User: The target is an RES domain-containing protein from Pseudomonadota.

Target sequence: MNGFRLPRRYRPRWQQQTRIIATRHPPIDLFESLDLTEDELRGVWALAELTNPRLQQQAGRLERVRAGDVVTGPNAGIVMAAFTHIGFPSRFTDGGIGIYYAARELETAVRETVFHRELDAKDAGLGPDVFQMRAWIGQVQKSCYDVRGKEYDHLHDPDVNSYGTAQAFTRQLLAEDPDAWGIVYRSVRHPGGDCLAALRPPCVSLPKTGPLLAYHWDGARVTHVDEMETLFRL

Starting minibinder: HDFDDDDDDFGGGSAYRRSFRRRLRRLRRDIDGDIDELEQYFLRQAAREGDEANQERLRRVFRRLREQFRPYIGRQVINFVTYFYF

Folding the sequences together gives this model.
């Protein structure tokens, strides 16, 4: 035997799980201040429209989701996108599988996403900006493996250069239990917070729309986060 | 160049930053090439018309365009990668 032991199982009875993703920003007036003719501007907008399809082509190693794991219904795309786009590493995957990450509480989800967005914005060399994000609110509906205990401290290294240990853990977990639903772990960016790494779409419910958030980037850090609420419906 | 060399592989975590940087660099390179093609298309038209003032305008405007496209691409990449991590 390989000596790997499955962690204890845990069925979350959380009031919610919160996943935050970026909202899409249309290129509104970005190029209209330039001294371009109408034909030139049309060409420029055509190039701008190609960025998203090109990013999807770069992620084009799609993991095929089992037919029994495909979820449908309102907002199913929010869940399914995490599993159909692969090829980027994270704490529990080297990019060979998709993972749906969420937190028990909104603040935990915010602090986790702020950390990674700061790294990415710095690497992209972005000047001051406001990053518009959307929270999606759902439930955890399957029993997951619980790695919040001290014996799993090695899975919670805050250093992004050290994710290899947690990635190896996921490979061993799936070798022992190919049907594993998810991993419940401690938030590294928000001590005391709970996080979920869902390994299959049915682990989570279809989400409902949650708050729209604004992360204020000053060129070096996210300085504050605004939460927007519906004023009224018409 | 088609090679993405990992010269320094100290742990799996550095792969995160290298993967992000590679996606960003590739997209910027591809878009820069497309912008170059678009500029040359319009410069050739201005040259056929003998319009040197328009050629000067085109070079100025496309320089400014590249400056604006660079952060636009950056924002698109960081928005896209939110599907892959927490």
């Amino acid at each position: 035997m390989n000596g790997f032991r499955l962690p204890r199982r845990y069925r979350p009875r959380w009031q919610q799980q919160t996943r935050i993703i970026a909202t899409r920003h249309p290129p509104i007036d970005l190029f209209e201040s330039l001294d371009l003719t109408e034909d030139e501007l049309r060409g420029v907008w055509a190039l701008a429209e190609l960025t998203n399809p090109r990013l999807q082509q770069q992620a084009g190693r799609l993991e095929r989701v089992r037919a029994g794991d495909v979820v449908t219904g309102p907002n199913a795309g929010i869940v399914m996108a995490a599993f159909t786009h692969i090829g980027f590493p994270s704490r529990f995957t080297d990019g060979g599988i998709g993972i749906y990450y969420a937190a028990r509480e909104l603040e935990t989800a915010v602090r986790e996403t702020v950390f990674h967005r700061e790294l990415d914005a710095k690497d992209a060399g972005l000047g001051p900006d406001v990053f518009q994000m959307r929270a999606w609110i759902g439930q955890v509906q399957k029993s997951c493996y619980d790695v919040r205990g001290k014996e799993y401290d090695h899975l919670h290294d805050p250093d992004v250069n050290s994710y290899g240990t947690a990635q190896a853990f996921t490979r061993q977990l799936l070798a022992e239990d190919p049907d594993a639903w998810g991993i419940v772990y401690r938030s590294v960016r928000h001590p005391g917070g709970d996080c979920l790494a869902a390994l299959r779409p049915p682990c989570v419910s279809l989400p409902k729309t949650g708050p729209l958030l604004a992360y204020h980037w000053d060129g070096a850090r996210v300085t504050h986060v605004d939460e927007m609420e519906t004023l009224f419906r018409l | 160049h088609d090679f993405d060399d990992d010269d320094d592989d100290f742990g799996g975590g550095s792969a995160y930053r290298r993967s992000f940087r590679r996606r960003l660099r590739r997209l910027r390179r591809d878009i820069d090439g497309d912008i170059d093609e678009l500029e040359q298309y319009f410069l050739r038209q201005a040259a056929r018309e003998g319009d040197e003032a328009n050629q000067e305008r085109l070079r100025r405007v496309f320089r400014r365009l590249r400056e604006q496209f660079r952060p636009y691409i950056g924002r698109q990449v960081i928005n896209f990668v939110t599907y892959f991590y927490f």

Reply: All structures and outcomes here are computed predictions of the interface, not measurements.

User: Report the expected binding outcome of Ser14Ala+Phe20Ile+Tyr83Phe relative to the starting binder, our reference.

Reply: Likely impaired. Ala14 loses a backbone hydrogen bond to target Asn161. Ile20 keeps target Phe88 but no longer reaches Asp120 or Asp123, and Phe83 gives up target Ile21. Any of these losses could contribute.

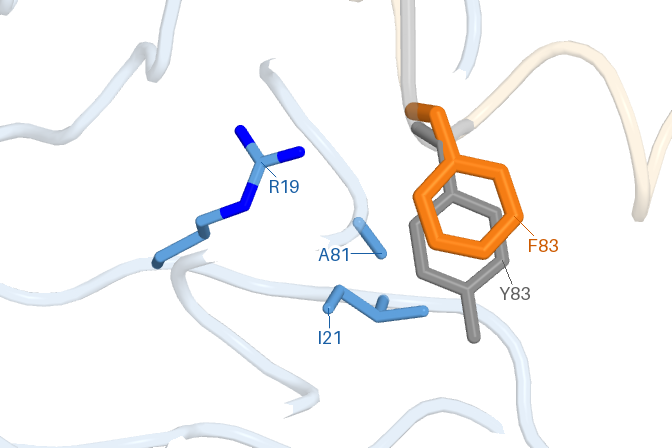
Tyr83Phe near target Arg19, Ile21 and Ala81, with the old side chain gray, the new orange and the target blue. The close-ups each come from a single predicted structure, whose polar contacts are dashed; some don't hold up in repeat predictions, and the text doesn't count them.

User: What's the likely effect of Val61Asn+Asn79Asp+Tyr83Ile?

Reply: Likely a gain in binding, making this the reference. Asn61 adds a hydrogen bond to target Asp35's backbone, and Asp79 turns a hydrogen bond with target Arg117 into a salt bridge. Ile83 trades target Ile21 and Ala81 for His85. The polar pairings plausibly help, though no mutation is isolated.

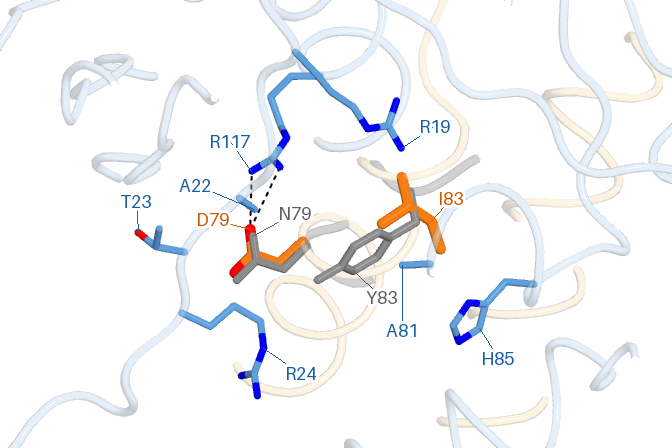
Tyr83Ile and Asn79Asp with target Arg19, Ala22, His85 and Arg117.

User: What's Phe20Tyr+Asn61Gln+Phe62Glu likely to do to binding?

Reply: Likely diminish it. The binder shifts, and Tyr20 leaves target Asp120, Asp123 and Ala124 for Pro89. Gln61 and Glu62 both lose target Leu36, while binder Tyr16 loses its hydrogen bond to target Asp120.

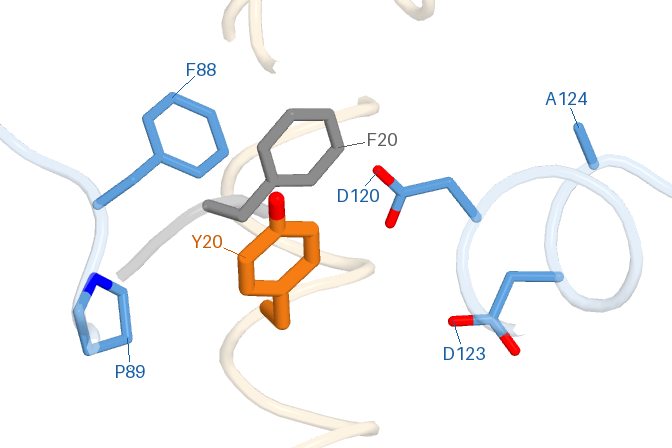
Phe20Tyr with target Phe88, Pro89, Asp120 and Asp123.

User: How is Phe42Leu+Tyr72Asn+Phe86Met expected to compare with the reference?

Reply: Likely greatly impaired. Leu42 still touches target Glu40, but Asn72 loses target Ala48 and Thr51, and Met86 loses target Ala109, Thr113 and Cys195. Reduced packing without the rings may be responsible.

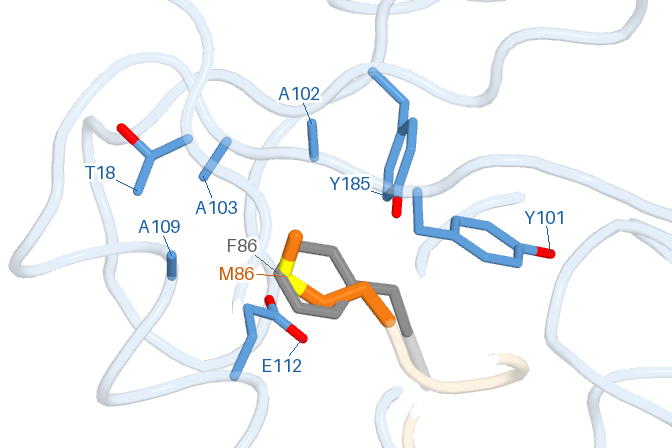
Phe86Met with target Tyr101, Ala109 and Glu112.

User: What's the likely effect of Phe20Gln+Ile35Asn+Phe84Leu?

Reply: Likely a large loss in binding, with no reliable complex predicted. In the reference, Phe20 and Phe84 both lie against target Phe88, while Ile35 only grazes target Leu47. Removing both rings may undermine that aromatic cluster.

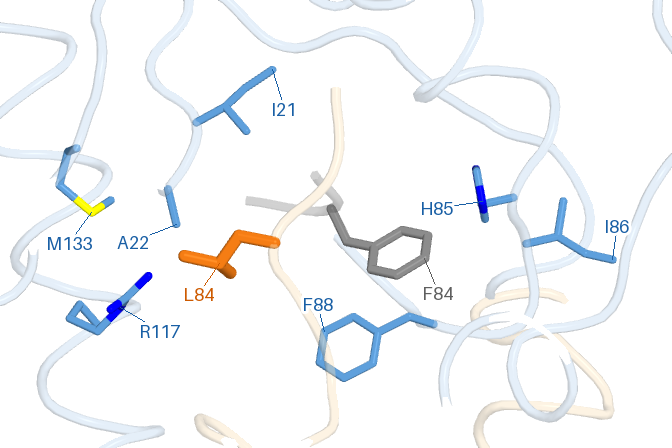
Phe84Leu, overlaid on the reference pose, with target His85, Ile86 and Phe88.

User: What's Phe20Asp+Gly74Ala+Phe84Tyr likely to do to binding?

Reply: Likely diminish it sharply, leaving the binder's placement uncertain. Asp20 would bring negative charge to where phenylalanine meets target Asp120 and Asp123, suggesting repulsion. The methyl added at binder position 74 and the hydroxyl at 84 could also interfere.

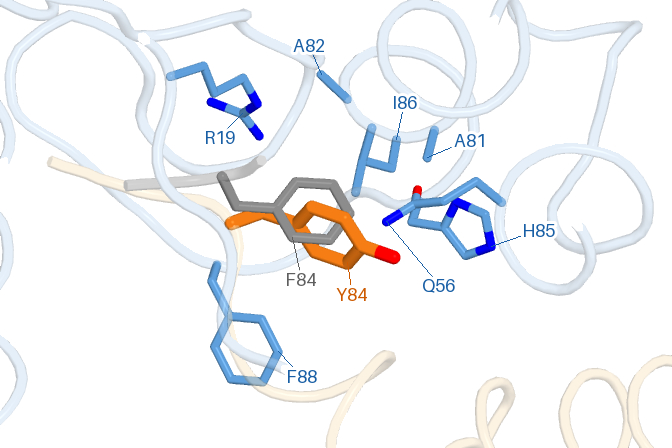
Phe84Tyr with target His85, Ile86 and Phe88.

User: Report the expected outcome of Phe42Thr+Ile78Lys+Thr82Trp.

Reply: Likely much weaker than the reference, with no dependable bound structure. Lysine would put positive charge where Ile78 nestles against target Arg117, Leu126 and Phe131. Tryptophan may not fit Thr82's space, and Thr42 may miss target Glu40.

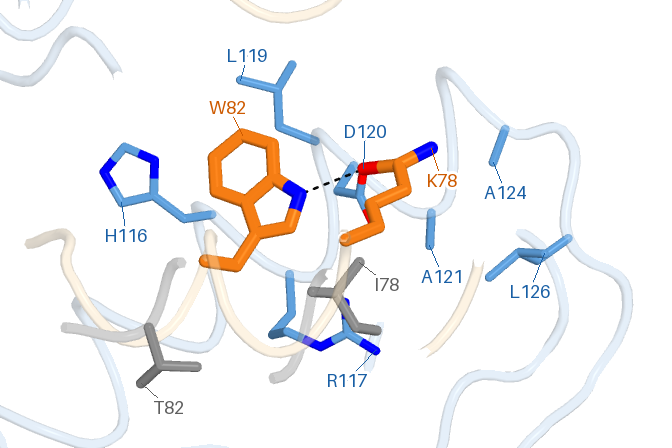
Thr82Trp and Ile78Lys with target Arg117, Asp120 and Leu126.

User: What's the likely effect of Arg22Asn+Arg28Ile+Asp79Trp?

Reply: Likely a major loss, and no clear binding mode emerges. Arg22 has no lasting target contact, so likelier causes are removing Arg28's hydrogen bond to target Ala124's backbone and Asp79's salt bridge with target Arg117.

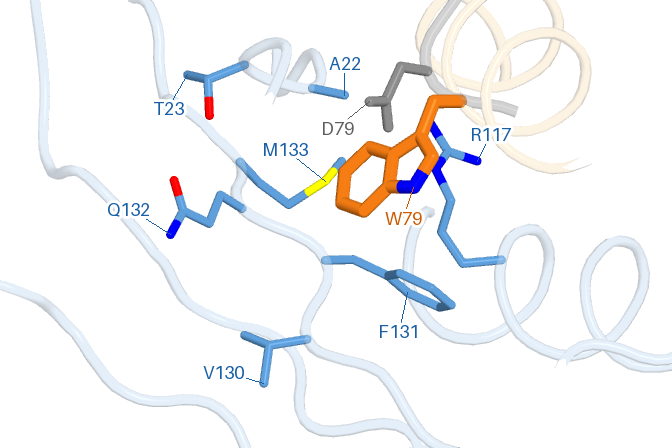
Asp79Trp with target Ala22, Arg117 and Phe131.

User: What's Leu24Ala+Ile78Leu+Phe84Ile likely to do to binding?

Reply: Likely weaken it severely; the variant has no convincing docked position. Leu24 normally meets target Ala124, Ile78 target Arg117 and Phe131, and Phe84 target His85, Ile86 and Phe88. All remain hydrophobic, suggesting that size and shape matter.

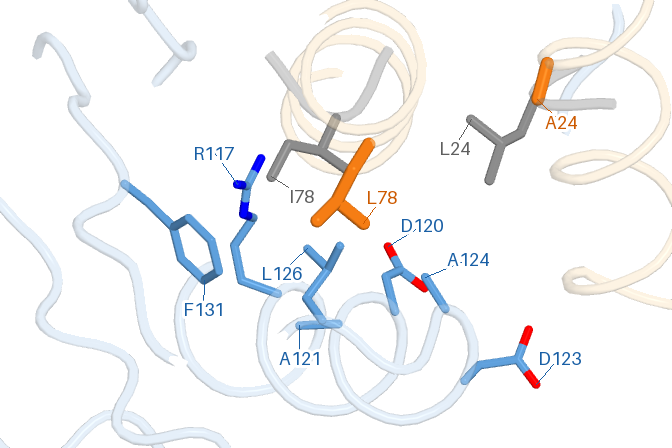
Ile78Leu and Leu24Ala with target Arg117, Ala124 and Phe131.

User: Report the expected outcome of Arg26Thr+Ile31Trp+Tyr72Phe.

Reply: Likely comparable to the reference, which stays. Trp31 exchanges target Arg54 for Leu47, Ala48, Leu50 and Thr51. That broader packing may offset Thr26 nearly losing target Gln58 and Phe72 dropping the hydrogen bond to target Ala48.

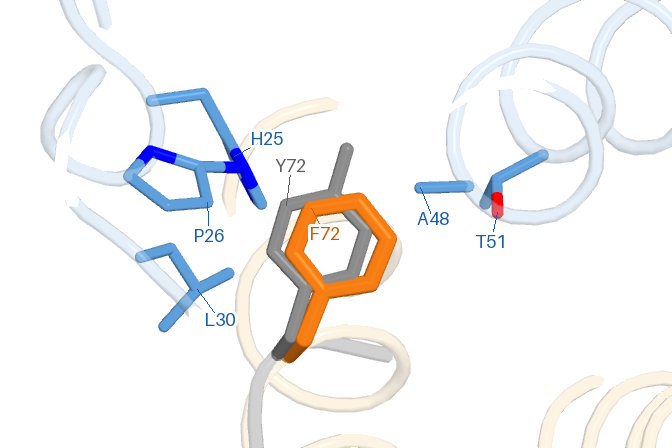
Tyr72Phe with target Pro26, Leu30 and Ala48.

User: What's the likely effect of Ile35Tyr+Leu38Val+Ile78Tyr?

Reply: Likely a steep loss, without a trustworthy model of the complex. Tyrosine may overcrowd Ile78's site beside target Arg117 and Phe131. Val38 shortens a side chain resting on target Gly43, Val44 and Leu47, while Tyr35 adds bulk nearby.

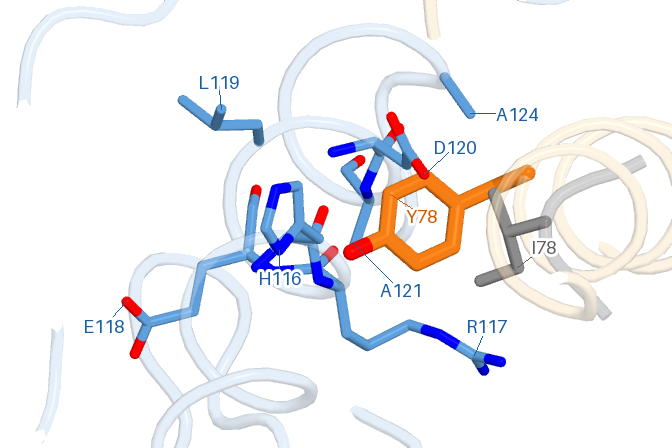
Ile78Tyr, overlaid on the reference pose, with target Arg117, Asp120 and Ala121.

User: What's Leu27Lys+Asn61Leu+Ile83Val likely to do to binding?

Reply: Likely diminish it greatly. Lys27 loses leucine's packing against target Arg54 and Leu55, perhaps through charge repulsion, and binder Asp34's salt bridge to that arginine disappears. Leu61 forfeits the hydrogen bond to target Asp35, and Val83 loses target His85.

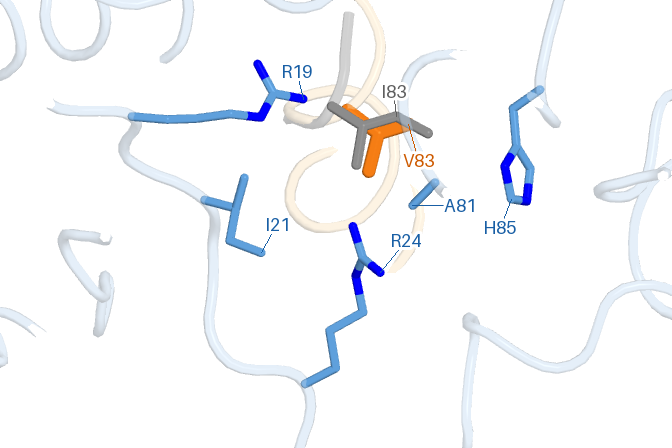
Ile83Val with target Arg19, Ala81 and His85.

User: How is Tyr16Asn+Arg23His+Asp79Tyr expected to compare with the reference?

Reply: Likely heavily impaired. Asn16 loses target Phe88, His116 and Asp120, and His23 lacks arginine's hydrogen bond to target Gly87's backbone. Tyr79 gains packing against target Thr23 and Arg24 but sacrifices the Arg117 salt bridge.

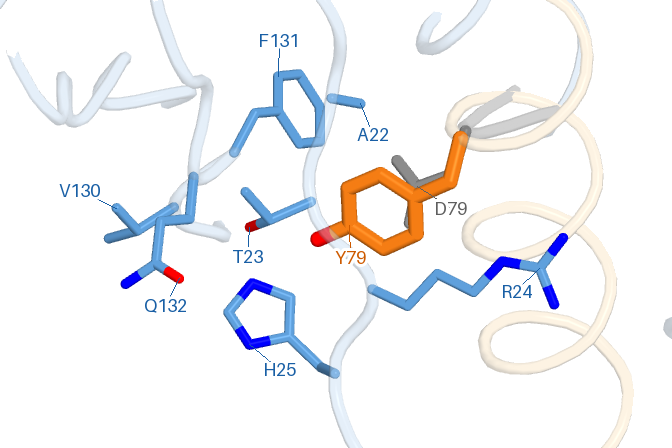
Asp79Tyr with target Ala22, Thr23 and Arg24.

User: What's the likely effect of Gln68Leu+Tyr72Phe+Tyr85Arg?

Reply: Likely a gain, and this variant becomes the reference. Arg85 replaces tyrosine's hydrogen bond to target Asp120 with a salt bridge and bonds to target Pro89's backbone, plausibly helping. Leu68 and Phe72 shed hydrogen bonds but still cover the target's nonpolar Leu30, Phe31, Leu34 and Ala48.

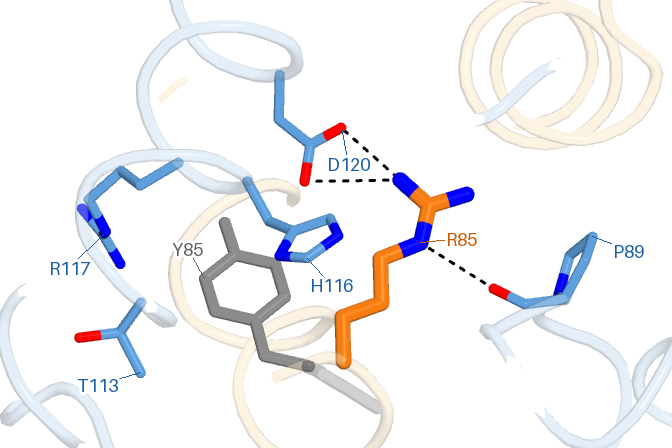
Tyr85Arg with target Pro89, His116 and Asp120.

User: What's Leu65Val+Val77Phe+Phe86Gln likely to do to binding?

Reply: Likely enhance it, so these mutations carry forward. Phe77 keeps target Leu55 and adds Phe88, possibly extending the aromatic cluster. However, Val65 retains only target Val44, and Gln86 only target Tyr101 and Thr113, so contacts alone don't fully explain the gain.

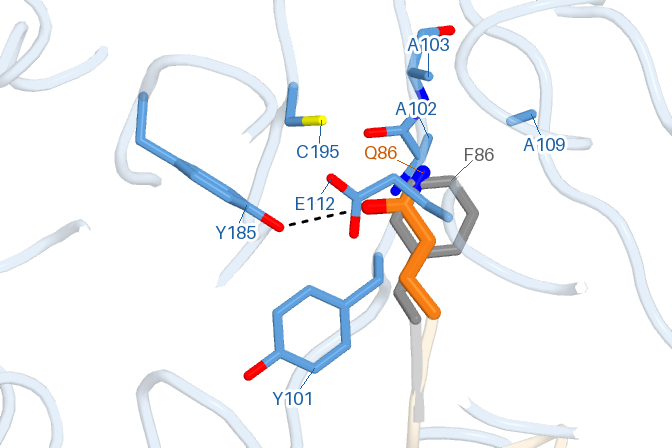
Phe86Gln with target Tyr101, Ala109 and Glu112.

User: Which design is best overall?

Reply: That last variant, predicted to bind far better than the start. It carries Val61Asn+Leu65Val+Gln68Leu+Tyr72Phe+Val77Phe+Asn79Asp+Tyr83Ile+Tyr85Arg+Phe86Gln.

Final sequence: HDFDDDDDDFGGGSAYRRSFRRRLRRLRRDIDGDIDELEQYFLRQAAREGDEANQERLRRNFRRVRELFRPFIGRQFIDFVTIFRQ

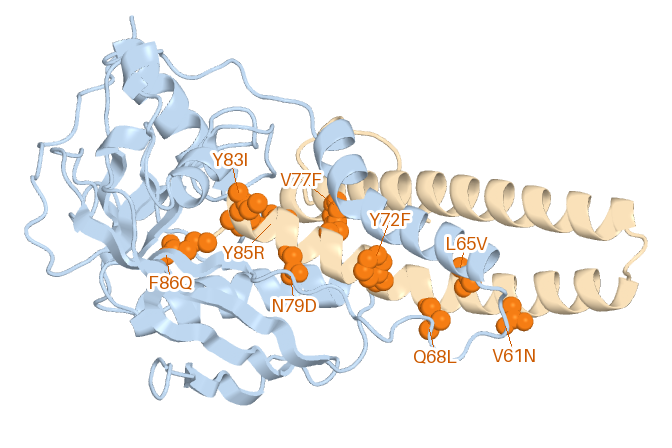
The final complex, target pale blue and binder pale orange, with side chains that differ from the start as orange spheres.

User: What does this target want from a binder?

Reply: The predictions favor phenylalanines at binder positions 77, 80 and 84 around target Phe88, with Phe20 against the target's Asp120 to Ala124 stretch. They also favor Ile78 beside target Phe131, Leu27 on target Leu55, and nonpolar side chains at binder positions 38, 68, 69 and 72 over target Phe31, Val44, Leu47 and Ala48.

Complementary charges frame this packing: binder Asp79 with target Arg117, Arg85 with target Asp120, and Asp34 with target Arg54. Binder Arg23, Arg28 and Asn61 donate hydrogen bonds to the target's backbone. Binder position 72 can spare its hydroxyl, and 86 its ring.

Because mutations come in groups, individual preferences remain inferences. Still, the predictions argue against replacing binder Phe20, Ile78 or Phe84 even conservatively, putting bulky aromatics at position 79, or bringing like charges together where hydrophobic side chains sit.